Nanobody mutations at an inorganic pyrophosphatase interface

The target is a bacterial inorganic pyrophosphatase domain-containing protein.

Target sequence: MNDYNEEFWDALDELVKTSEIVVDRPKGSIHPRFPDFIYRLDYGYLRGTSSMDGAGIDVWVGSGKKTVDAIMCIVDLMKRDSEIKILIGCTEEEKMEVYKTHNETQYMKGVLIRR

Starting nanobody, numbered sequentially along its chain: QLQLQESGPGLVKPSETLSLTCTVSGGSVSGRNYSWGWIRQPPGKGLEWIGHIFVTGYIKYNPSLENRVTISVDTSKNQFSLKLSSVTAADTAVYYCARGLYDDFGLHPIDYRGQGTLVTVSS

All structures and outcomes here are computed predictions, with no binding measurements behind them.

1. The first candidate adds T56E and F105Y to the starting nanobody, the current lead, and is a poorer predicted binder. T56 in CDR2 hydrogen-bonds to the backbone of target M78, while F105 in CDR3 sits among target H31, F37, Y39, Y43, W60, T101 and H102. An added hydroxyl may suit that largely aromatic pocket poorly, but the candidate cannot be placed reliably, so its new contacts are unknown.

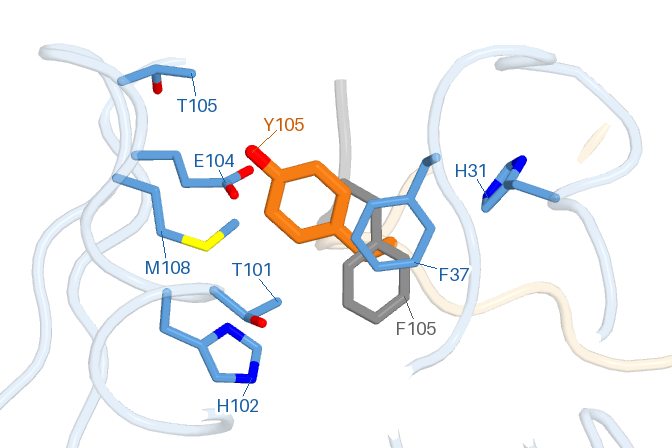
F105Y near target H31, F37, T101 and H102, with the old side chain gray, the new one orange and target residues blue. Only one of the repeated predictions is pictured each time, with dashes for its possible hydrogen bonds; the text counts only contacts that most of the models share.

2. T56D with R99D is expected to reduce affinity. T56 lies against target K79 and R80, where an acid might seem a natural partner, and R99 has no lasting contact with the target. The candidate's binding mode is uncertain, so nearby opposite charges are no guarantee of a salt bridge.

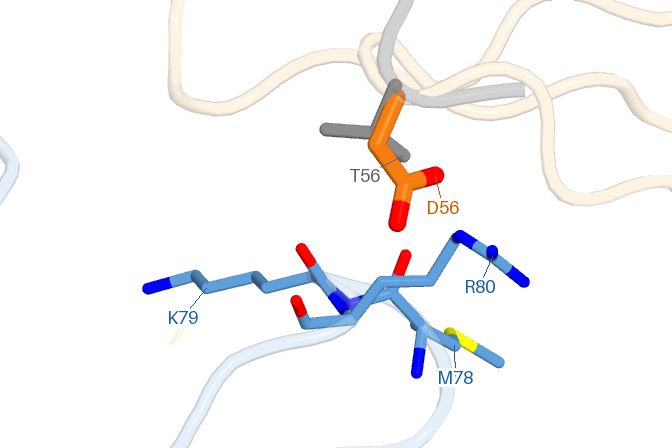
T56D, laid onto the current lead's pose, beside target M78, K79 and R80.

3. T56A, F105Y and D111P together come out behind in the prediction. Alanine trims the side chain beside target K79 and R80, and tyrosine again adds polarity at the pocket position. Binder D111 makes no steady contact, although proline could constrain CDR3. Without a dependable model of the complex, none of these can be singled out.

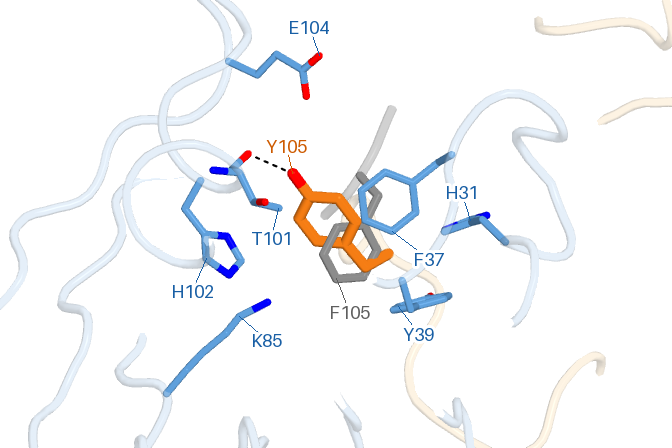
F105Y among target H31, F37, Y39, T101 and H102.

4. With Y58M and Y102I, predicted affinity falls. Binder Y58 rests against target L77 and M78, while Y102 hydrogen-bonds to target D76 and touches target M78, K79 and Y107. The new contacts are unresolved, but both replacements are hydrophobic, which suggests that ring shape or a hydroxyl matters somewhere on this patch.

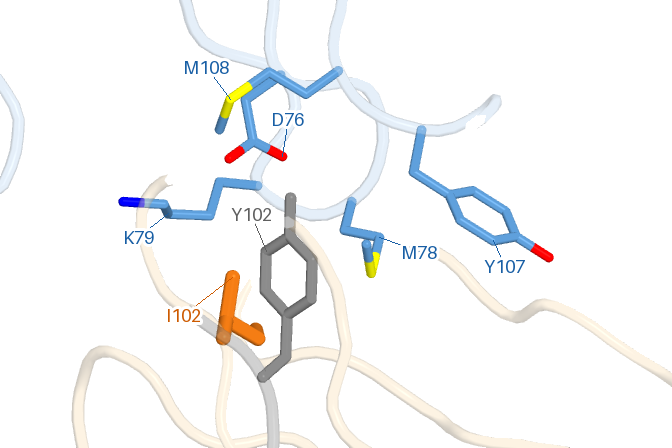
Y102I next to target D76, M78, K79 and Y107.

5. The combination of Y58H, K60E and D104I is predicted to be harmful. Binder D104 forms salt bridges with target K79 and K85, though it also lies near the target acids D58, D76 and E83. Isoleucine would remove the attraction along with the repulsion. The smaller ring at binder position 58 or the charge reversal at K60, which grazes target Q106, could also contribute, and no clear binding mode emerges.

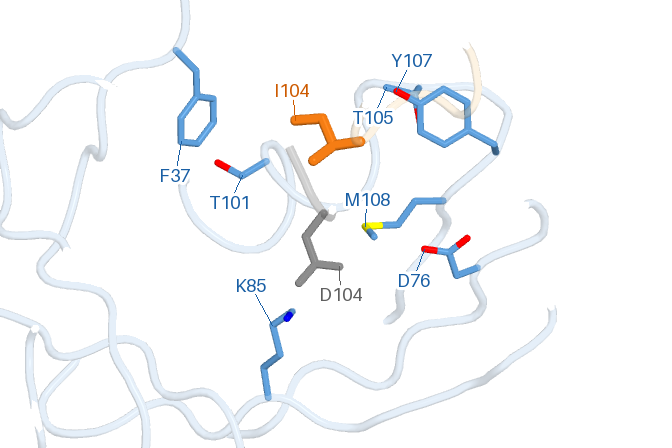
D104I, overlaid on the current lead's pose, near target D76, K85 and M108.

6. R32A, T56W and H108L give a poorer predicted binder. In the current lead, R32 in CDR1 meets target D53, and H108 leans on target F34. Tryptophan may be too bulky for the spot where T56 meets the target backbone, but the candidate's placement is too uncertain to confirm this.

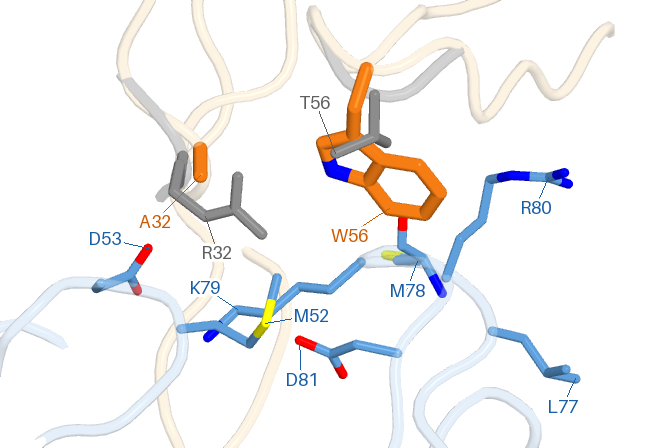
T56W and R32A, superimposed on the current lead's pose, with target D53, M78, K79 and R80.

7. Y58F, L101P and D103G are expected to reduce affinity. L101 touches target R33 and F34, and D103 hydrogen-bonds to target H31. Proline restricts a backbone and glycine loosens it, so the pair may reshape CDR3, while Y58F removes only a hydroxyl. The prediction leaves the new contacts undefined.

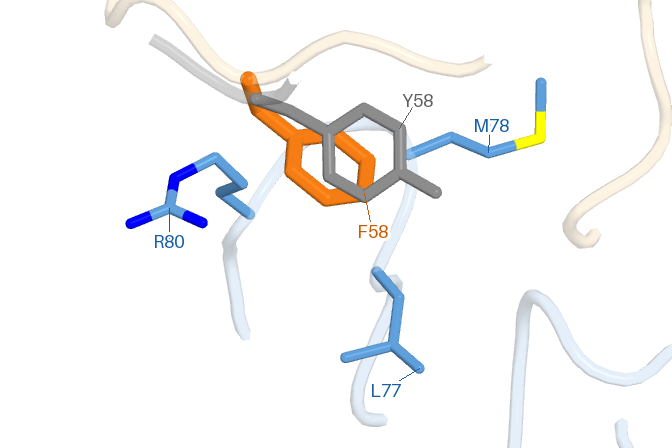
Y58F beside target L77, M78 and R80.

8. Y102R with G106Q comes out behind in the prediction. Arginine could in principle pair with target D76, but it would also bring positive charge near target K79 and give up the ring against target M78. Binder G106 only brushes target F34, yet may be needed for the loop to turn. Both ideas are tentative, as the complex is poorly defined.

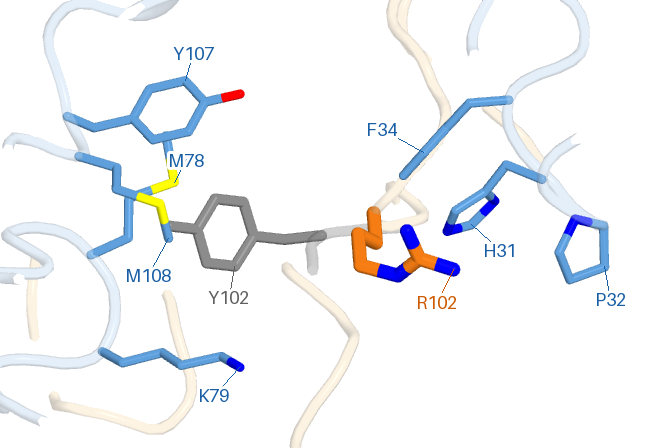
Y102R, laid onto the current lead's pose, near target M78, K79 and Y107.

9. With F54L and F105H, predicted affinity falls. Binder F54 lies against target M78, and aromatic rings often pair well with methionine. Leucine loses that ring, while histidine offers the aromatic pocket a smaller, more polar occupant. Either could explain the result, and neither new side chain can be located with confidence.

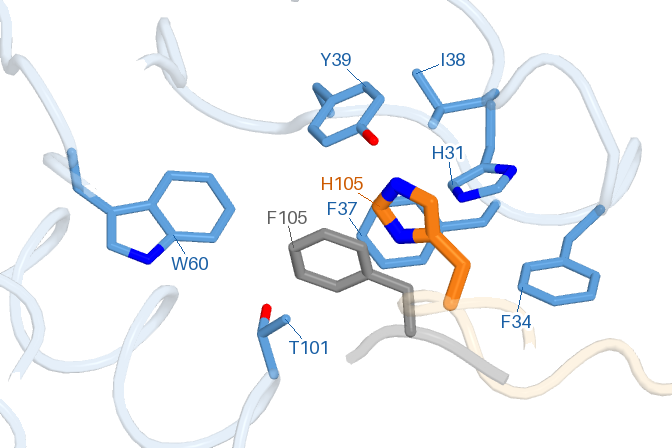
F105H, overlaid on the current lead's pose, among target H31, F37, Y39 and W60.

10. The pair Y58F and L101Q is predicted to be harmful. Phenylalanine retains the ring that meets target L77 and M78, whereas glutamine replaces the hydrophobic leucine beside target R33 and F34 with a polar amide. No trustworthy placement results, so the contacts do not reveal which mutation is responsible.

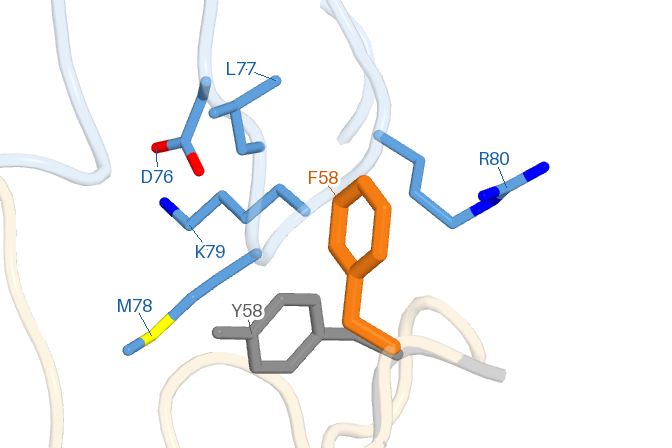
Y58F, superimposed on the current lead's pose, beside target L77, M78 and R80.

11. R99W, D103L and F105L make a poorer predicted binder. Leucine cannot reproduce the side-chain hydrogen bonding of D103, whose partner is target H31, and probably fills the pocket less fully than F105. Tryptophan adds bulk at a position with no steady target contact. How this candidate would sit is unclear.

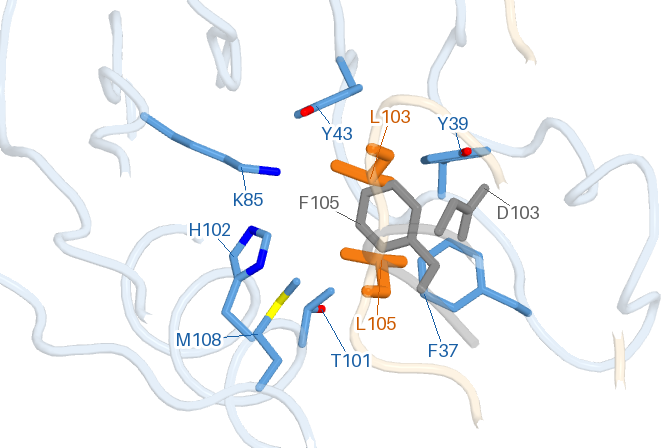
F105L and D103L with target F37, Y39, Y43, T101 and H102.

12. With L101E, H108V and P109A, predicted affinity rises sharply, and all three are carried forward in the current lead. E101 keeps leucine's contact with target R33 and adds a salt bridge to it. H108 touched target F34, but V108 lies against target M78 and Y107, and A109 skims F34 where proline had no steady contact. Elsewhere, binder H52 gains a hydrogen bond to target Y107, and the G106 backbone gains one to target T105. Binder Y58 trades target M78 for R80, and Y102 leaves target D76. Such widespread changes suggest that CDR3 has resettled, perhaps helped by losing the proline, though no single mutation can take the credit.

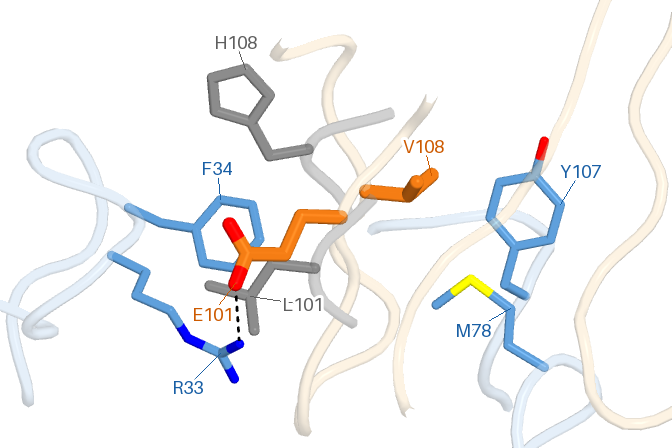
L101E and H108V with target R33, F34, M78 and Y107.

13. Y102D, D103M and D104P come out far behind the current lead in the prediction. They remove the ring against target M78, the hydrogen-bond partner of target H31 and the acid paired with target K79. Losing these neighbouring interactions at once may be why the candidate finds no well-defined position.

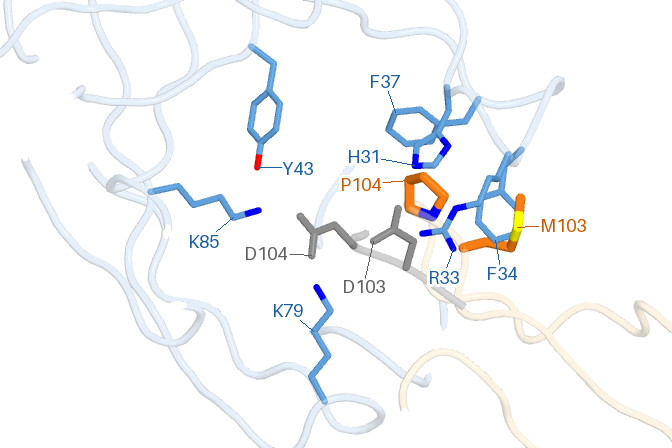
D104P and D103M, laid onto the current lead's pose, near target H31, F34, K79 and K85.

14. G57A with D104P is expected to reduce affinity greatly. Proline again removes the charge that pairs with target K79 and may distort CDR3, so any relief from repulsion by target D58 appears insufficient. Binder G57 makes only glancing contact with target R80, but a methyl group could strain the CDR2 turn. The modelled complex is too uncertain to separate these effects.

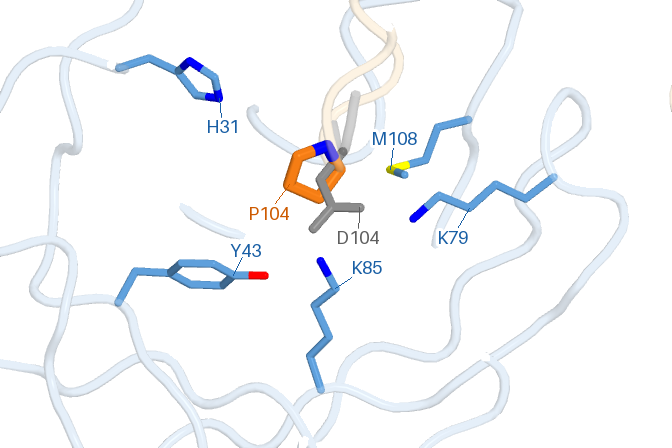
D104P near target Y43, K79, K85 and M108.

15. F54M, D103W and L107Y are together predicted to be harmless, but they bring no clear gain and are not kept. M54 still touches target M78 but loses phenylalanine's contact with target Y107. W103 gives up the hydrogen bond to target H31 and rests against both H31 and F34. Binder Y107 keeps leucine's contacts with target F34 and F37 and also reaches target T105. Elsewhere, binder Y102 regains its hydrogen bond to target D76 and Y58 returns from target R80 to M78, while binder H52 and K60 lose their interactions with target Y107. The gains and losses seem to balance.

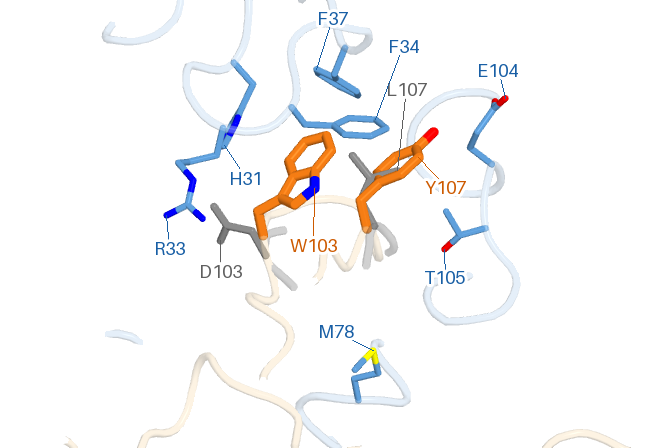
D103W and L107Y beside target H31, F34, F37 and T105.

16. H52F and Y102F yield a much poorer predicted binder. Phenylalanine cannot make the hydrogen bond from H52 to target Y107, which is one plausible cause. In the current lead Y102 simply lies against target M78, so its contacts do not explain a need for the hydroxyl. With no reliable placement, either mutation could be responsible.

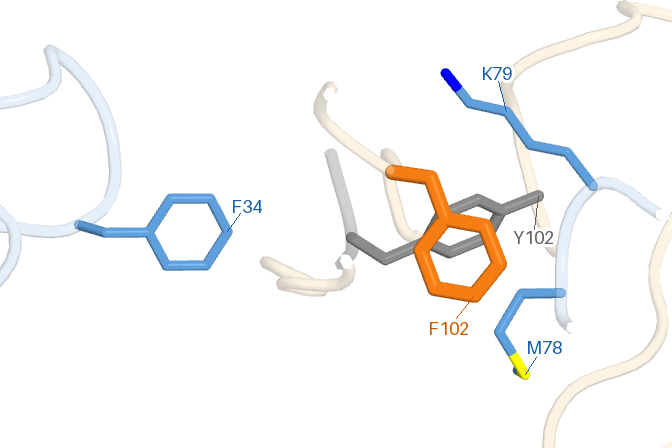
Y102F near target F34, M78 and K79.

17. With Y102R, D103G and F105L, predicted affinity falls steeply. The mutations put a charge where a ring met target M78, delete the side chain facing target H31 and F34, and shrink the pocket residue. The new contacts cannot be determined. Each mutation also appeared in an earlier candidate that fell behind, though never alone.

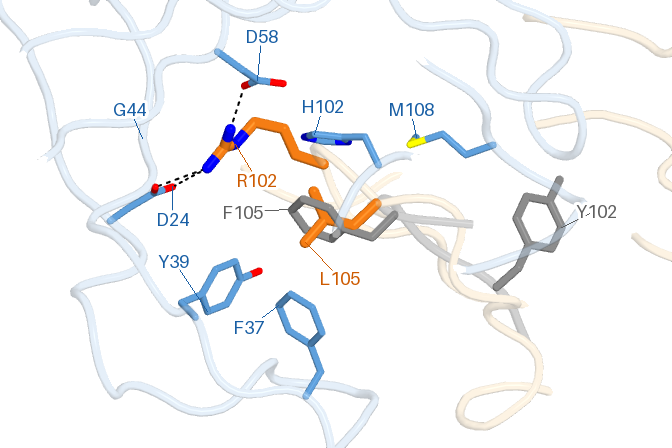
F105L and Y102R with target F37, Y39, D58, H102 and M108.

18. E101L with V108I is expected to enhance affinity, and this candidate becomes the current lead. Position 101 returns to leucine, losing the salt bridge while staying against target R33. I108 touches target M78 and Y107 just as valine did, and its extra carbon may fill the space better. The two effects are not separated, but the salt bridge is evidently not required for the predicted gain.

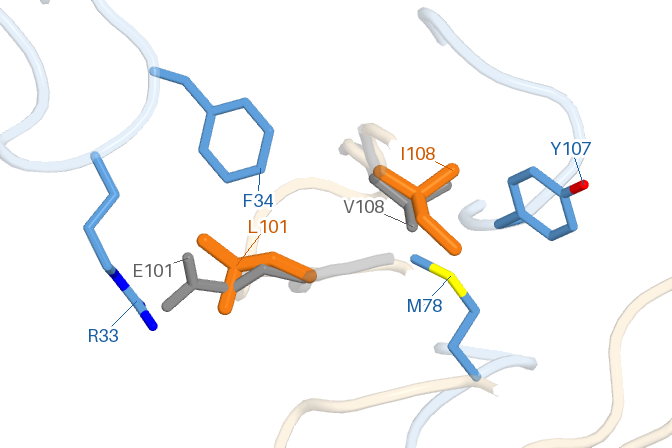
V108I and E101L with target R33, F34, M78 and Y107.

The best design overall is candidate 18, a far better predicted binder than the starting nanobody, although its interface is modelled with only moderate confidence. It differs from the start only by H108I and P109A.

Final sequence: QLQLQESGPGLVKPSETLSLTCTVSGGSVSGRNYSWGWIRQPPGKGLEWIGHIFVTGYIKYNPSLENRVTISVDTSKNQFSLKLSSVTAADTAVYYCARGLYDDFGLIAIDYRGQGTLVTVSS

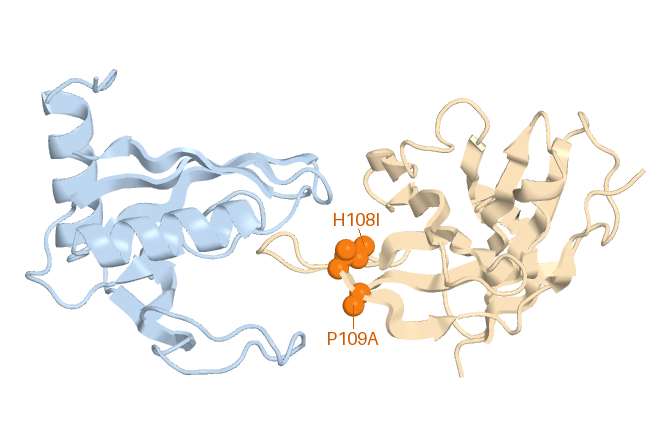
The whole final complex, with the target pale blue, the binder pale orange and side chains that differ from the start as orange spheres.

Against this target, the predictions favor a binder that covers two largely hydrophobic areas. One is the aromatic pocket around target F37, Y39, Y43 and W60, occupied by binder F105. The other surrounds target M78 and Y107 and is met by the rings of binder F54, Y58 and Y102, plus a branched aliphatic side chain at 108. Isoleucine at 108 together with alanine at 109 is the best-supported change.

Polar contacts frame these areas in the model: binder T56 bonds to the backbone of target M78, D104 pairs with target K79, and the G106 backbone bonds to target T105. Leucine is sufficient at binder position 101, beside target R33. Binder D103 and L107, facing target H31, F34 and F37, appear more adaptable, since large aromatics are tolerated there alongside F54M.

The predictions disfavor candidates that replace binder T56, Y58, Y102, D104 or F105, or that introduce proline into CDR3. Because those mutations always came with others, they are cautions rather than proven effects of single residues.